Side chains at the interface of an Imm1 minibinder

A tyrosine on a strand of Imm1, an immunity protein from Pseudonocardiaceae, meets our 63-residue minibinder in two ways. Its backbone pairs with the binder's first strand, while the binder's first helix and the connecting loop gather around it.

The target sequence is: MSITSGWAVTHPDGTYEGKNTTLRTPQDVAAFVAKVAAADPYADSIRVIHNDRPLADAEQGFTDHDVFAAVVDGFGYLSHQDQDNAKAFPVGDPDSAGCEFDDEDFPAGSGLPLDQFTTALVEFLHTTERPTNVRWTSG

The starting binder is: GRIESVRIPLPLDTFSRPSRRIIKREFWRRWQAFLREGNDDPESIDAMAAELNALMDRLRAAQ

Structure prediction before any mutation:
């Protein structure tokens, strides 16, 4: 079981820096969250792929799920969509302000404390499915 | 894959949000597909960068 996180920094010099990180253990997930939480203010949203899910289109490489993440101001944000679940966001901390990126707008109130954000990603890693340790809403 | 990080000139600030979204989705789609196939050499990265520049030119012309 593994997930790949694709995260990027849009540098002020006009370069785009993308990084793929494969996470195989709860410890890998925790280390990744800590790294992103300390990240550059120019950090972009994170694209999360579960490597053990089938592709919807193997020829073109389209995944059968869309999961985006971000860590902003001490909150972890998630969006999740697959063939069984319309796009949804966690019911998180009411004090979380939300954040906007090119790939996803994370609503206010959907931010998770980082320990809960980490355990949600660990559940996704272990099950391939939308985490059940948080509540979800359509936004 | 051996190449875990890519940094390329990509003047995203000259595009509207819908266009930036298209460019970013194509970047990640191509790079992650190519890592799955084991094509993570520098020549494959250069080809991806060239194809992204071609996409940006098409998006620019459509604006």

That tyrosine is target Y16. Every structure and binding outcome here is computed, and none has been checked by experiment. Each variant is built on the parent, meaning the best design so far, and its substitutions carry forward only if it ranks higher.

What happens with S to N at position 5 and R to N at position 7, on the binder's strand? S5 only grazes the target, while R7 lies against target H11, T15 and E17 and forms a salt bridge with D13. The pair is predicted to weaken binding. N5 changes little, but N7 retains only the E17 contact, making the lost arginine the likelier cause.

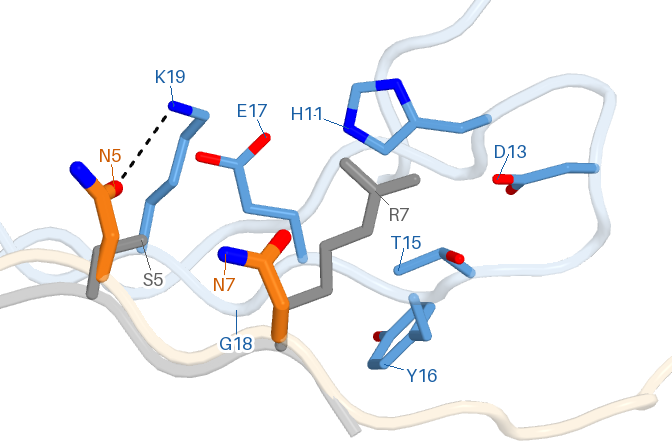
S to N at position 5 and R to N at position 7 near target D13 and E17, with old side chains gray, new ones orange and target residues blue. Throughout, dashed lines are the polar contacts of just the one model drawn; the text counts only contacts that most of the models share.

Can the helix take R to M at position 17 and R to P at position 21? Binder R17 touches target F101 and D102 and pairs with D105, and R21 rests on target D103. Predicted binding falls sharply, and the variant cannot be placed reliably. Losing positive charge beside an acidic patch could be responsible, as could proline's disruption of the helix.

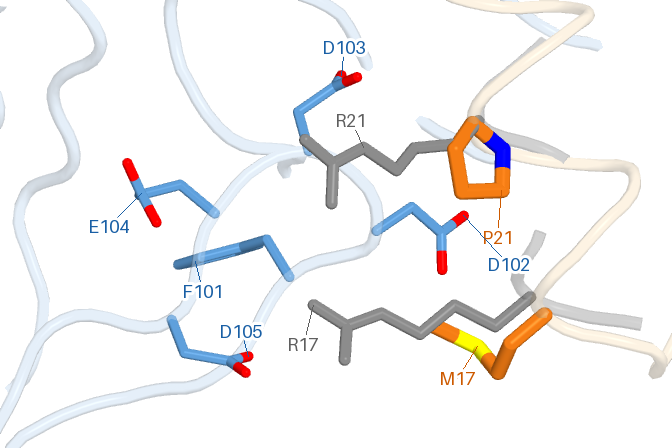
R to M at position 17 and R to P at position 21, overlaid on the parent's pose beside target D102, D103 and D105.

How about F to Y at position 27 with Q to A at position 32? In the helix, F27 covers target Y16 and G18, while Q32 hydrogen-bonds to target N20 and touches I49. This variant is predicted to weaken binding. Y27 keeps the same neighbours, but A32 loses the hydrogen bond and hardly reaches I49, which may explain the drop.

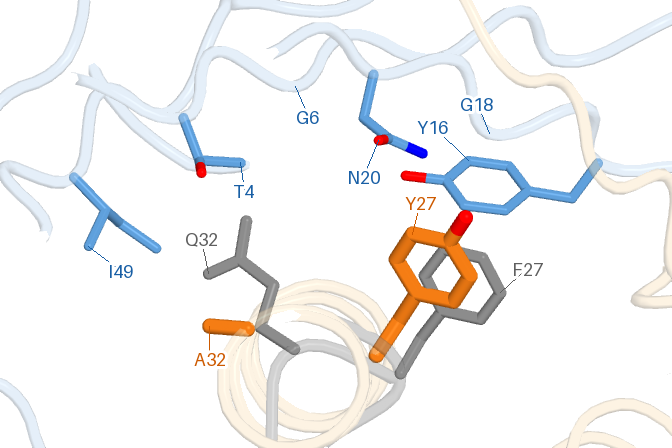
F to Y at position 27 and Q to A at position 32, with target Y16, G18, N20 and I49.

What follows from K to N at position 24 and W to S at position 31? Helix residue K24 lies on target Y16 and forms salt bridges with D44 and D102, and W31 spans target G18 to N20. The prediction is much weaker binding, with no dependable bound structure. Charge pairing and a broad aromatic surface are removed together, so either could matter.

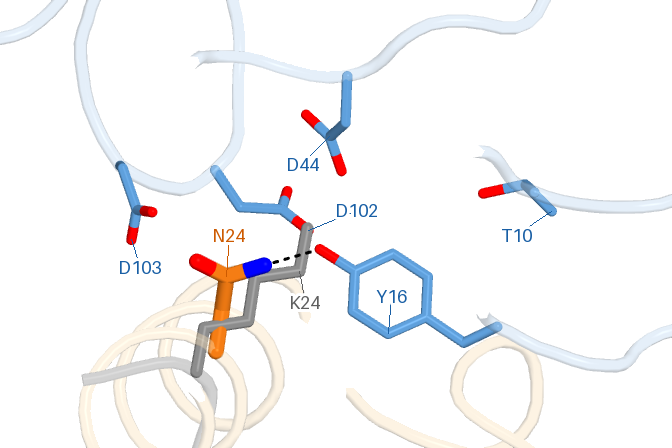
K to N at position 24, with target Y16, D44 and D102.

What if two charges are reversed, through R to E at position 7 and K to E at position 24? In the parent, R7 pairs with target D13, and K24 with target D44 and D102. The reversals are predicted to weaken binding greatly. No trustworthy arrangement emerges, plausibly because those aspartates would repel the glutamates.

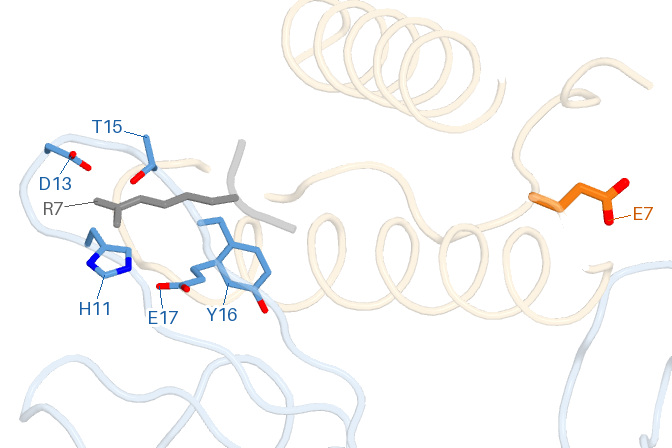
R to E at position 7, overlaid on the parent's pose near target D13 and E17.

How does the helix respond to K to H at position 24, R to P at position 25 and R to N at position 29? K24 makes its salt bridges, R25 sits near the like-charged target R47, and R29 contacts target Q60 and F62. Modelled binding is far weaker, and the binder's placement is uncertain. Lost salt bridges and a mid-helix proline are both reasonable suspects.

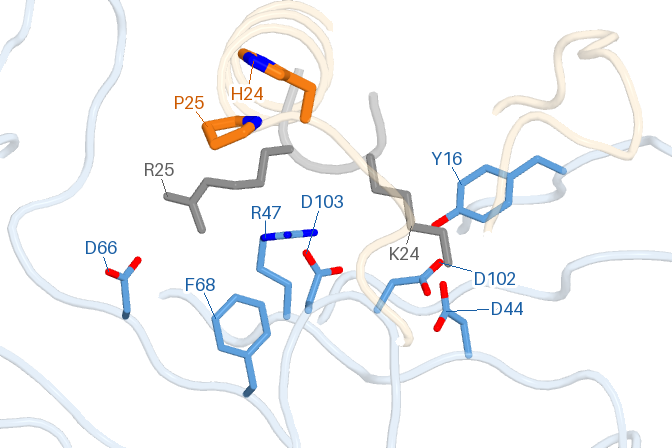
K to H at position 24 and R to P at position 25, overlaid on the parent's pose near target D44, R47 and D102.

What do E to L at position 4 and A to L at position 33 do? Strand residue E4 pairs through its backbone with target N20, while helix residue A33 has no lasting contact. Together they are predicted to strengthen binding, and this variant becomes the parent. L4 keeps the backbone bond, L33 reaches target Q60 and G61, and binder R2 and I3 gain contacts too. Extra packing from L33 is a plausible contributor, though neither substitution is tested alone.

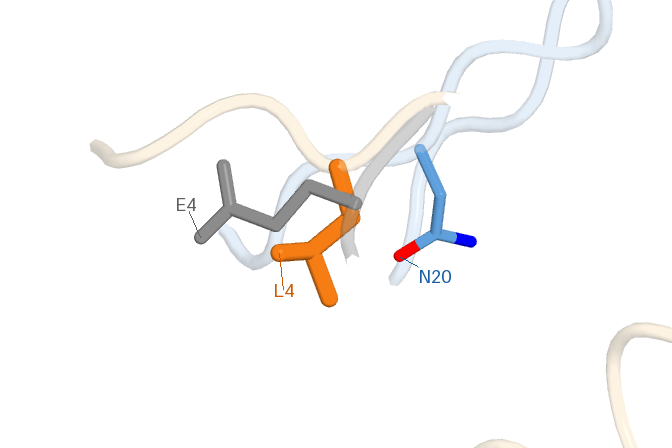
E to L at position 4, beside target N20.

Does Q to F at position 32 matter by itself? In this parent, Q32 leans on target I49. Predicted binding is about the same, so the substitution is not kept. The ring touches target T4 and R47 as well as I49, but binder L33 loses target Q60, perhaps cancelling the gain.

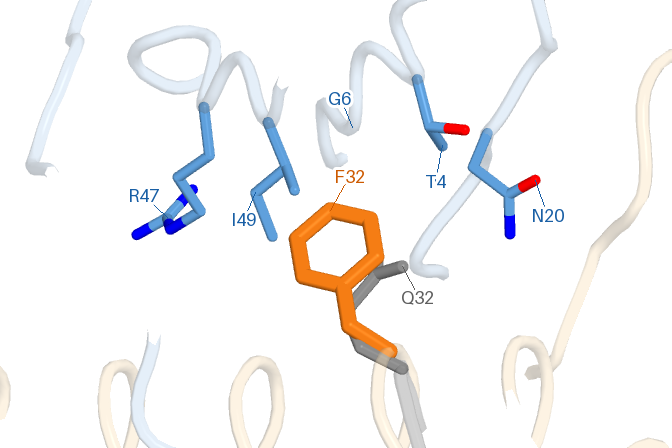
Q to F at position 32, with target T4, R47 and I49.

What about R to L at position 2, I to Q at position 3 and L to Y at position 10, in the loops flanking the strand? R2 bonds to target T21, I3 touches target W7 and K35, and L10 sits on target Y16 while pairing with the G14 backbone. A large loss of binding is predicted. L2 and Q3 find hydrogen bonds to target T22 and K35, but Y10 loses its backbone bond and only skims the surface. The bulkier ring may unsettle that end of the strand.

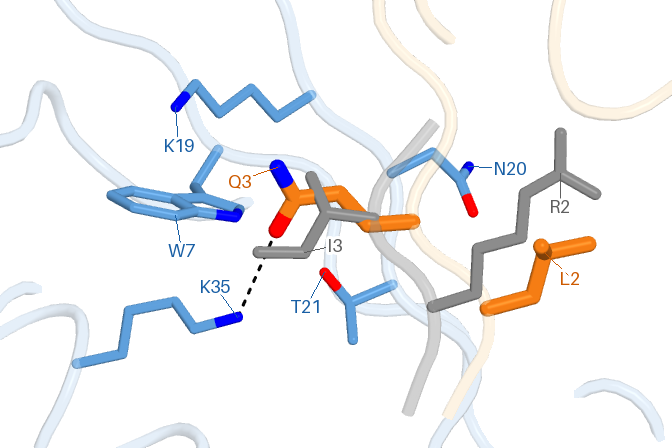
R to L at position 2 and I to Q at position 3, with target W7, T21 and K35.

Where do I to T at position 8 and R to Y at position 21 lead? I8 pairs with the backbone of target Y16, and R21 touches target D103 and hydrogen-bonds to the D102 backbone. They are predicted to weaken binding. T8 preserves the pairing, while Y21 touches D103 without the hydrogen bond. An uncharged ring may suit this acidic loop less well, though threonine could share the blame.

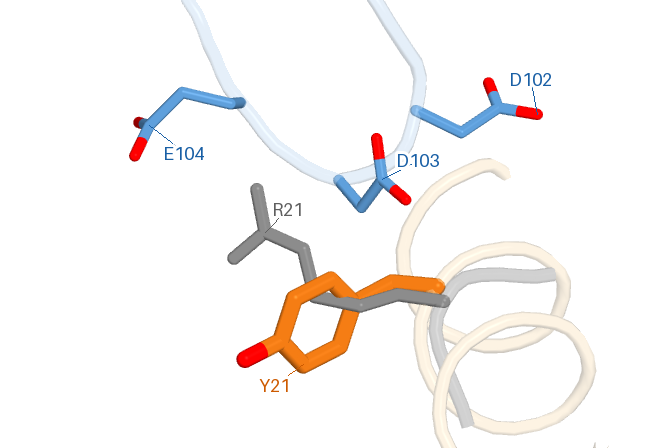
R to Y at position 21, beside target D102, D103 and E104.

What comes of combining L to E at position 4, Q to F at position 32 and D to V at position 40? L4 pairs with target N20, Q32 touches target I49, and loop residue D40 has no stable contact. The combination is predicted to strengthen binding and becomes the parent. The restored E4 adds a hydrogen bond to N20, F32 spreads over target T4, G6, R47 and I49, and V40 still has no steady partner. Since F32 alone made little difference, the other substitutions or their combination with it probably matter.

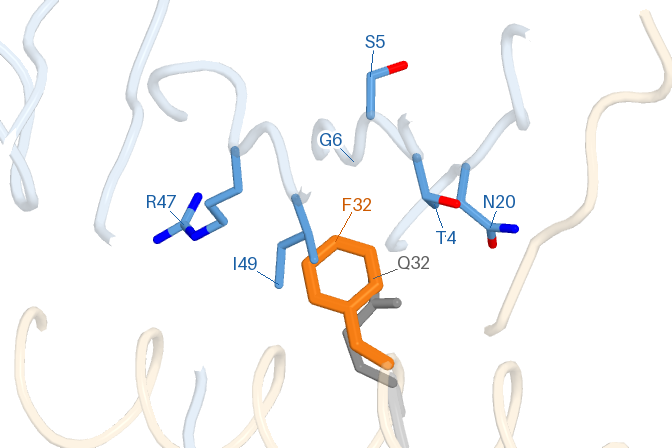
Q to F at position 32, with target T4, G6, R47 and I49.

And F to L at position 15, a binder loop residue with no persistent target contact? Binding is predicted to strengthen, and L15 carries forward. The leucine makes no steady contact either. Elsewhere, binder R21 gains packing against target D102 and binder R25 loses a salt bridge to target D66, shifts that do not clearly explain the result.

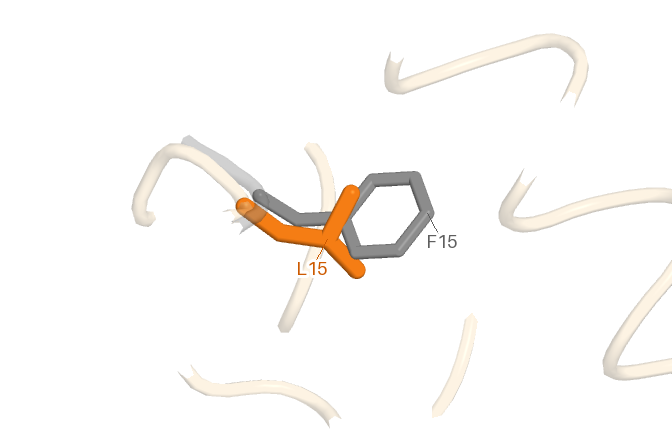
F to L at position 15, with no target residue near enough to draw.

How do R to E at position 7 and L to R at position 35 fare? R7 pairs with target D13, and helix residue L35 rests on target N20. This variant is predicted to weaken binding substantially. R35 keeps N20 and adds a hydrogen bond to target T22, but E7 loses the salt bridge and sits close to target E17. Repulsion there is a likely cause.

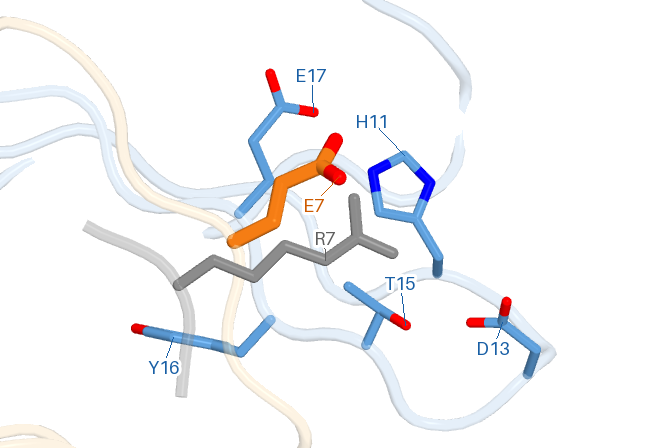
R to E at position 7, with target D13, T15 and E17.

What is the effect of I to Y at position 3, R to E at position 17 and R to I at position 20? I3 touches target W7 and K35, while R17 and R20 form salt bridges with target D105 and D102, respectively. Weaker binding is predicted. Y3 merely brushes target N20, I20 touches D102 without a charge to pair, and binder E17 brings negative charge beside it. Any of these could contribute.

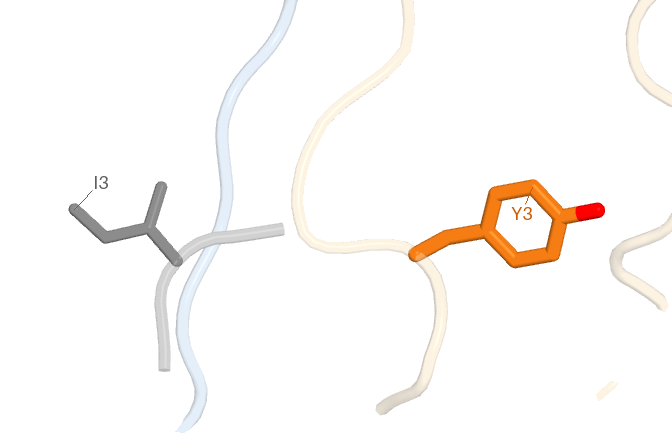
I to Y at position 3, with the parent overlaid on the variant's pose and no target residue near enough to draw.

What does R to Y at position 7 do alone? The arginine lies along target H11, T15 and E17 and reaches D13. The substitution is predicted to weaken binding. Y7 touches T15 and hydrogen-bonds to E17, but gives up H11, D13 and the hydrogen bond to T15. This suggests that arginine's reach and charge supply something an aromatic ring does not.

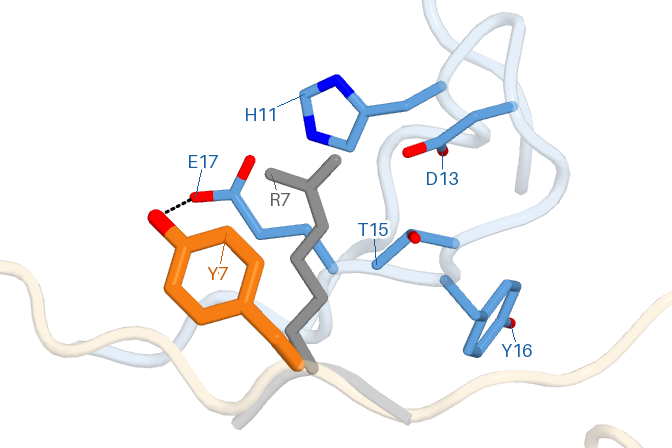
R to Y at position 7, with target H11, D13, T15 and E17.

What about E to Q at position 4, L to R at position 12 and R to K at position 25? E4 bonds to target N20, loop residue L12 touches target Y16, and R25 now lies on target F68 and bonds to the D103 backbone. Predicted binding drops steeply. Q4 keeps its bonds and R12 even adds a salt bridge to target D102, but K25 only grazes target R47. Losing the R25 contacts may be costly, although the contacts do not fully account for so large a fall.

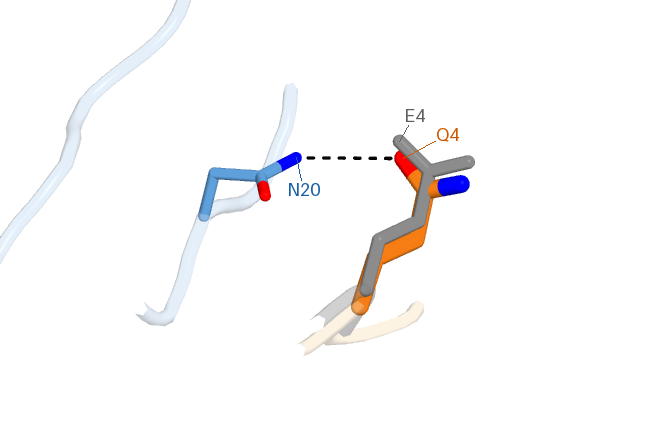
E to Q at position 4, beside target N20.

The best design overall is the variant that introduced L15, and its sequence is: GRIESVRIPLPLDTLSRPSRRIIKREFWRRWFLFLREGNVDPESIDAMAAELNALMDRLRAAQ

It differs from the start by F to L at position 15, Q to F at position 32, A to L at position 33 and D to V at position 40. It is predicted to bind far more strongly, with a confidently modelled interface.

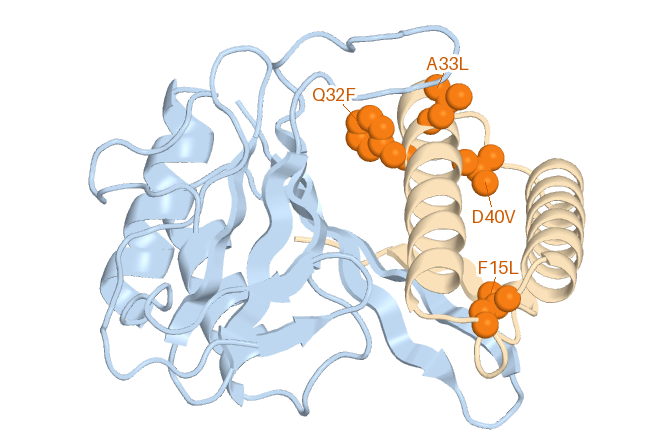
The final complex, with the target pale blue, the binder pale orange and side chains that differ from the start as orange spheres.

The predictions favor a binder whose backbone at positions 4, 6, 8 and 10 pairs with target N20, G18, Y16 and G14. Arginine is preferred at position 7, where it reaches target D13. On the helix, R17, R20, R21 and K24 offer positive charge to the acidic patch of target D44, D102, D103 and D105, with R25 alongside. Further on, the favored side chains are large and hydrophobic: F27, W28 and W31 over the target's strands, F32 on target I49, and L33 against target Q60 and G61. Most of these preferences rest on grouped substitutions or modelled contacts alone. With that caution, the predictions argue against acidic residues at binder positions 7, 17 and 24, proline within the contact helix, tyrosine in place of L10, and small side chains at positions 31 and 32.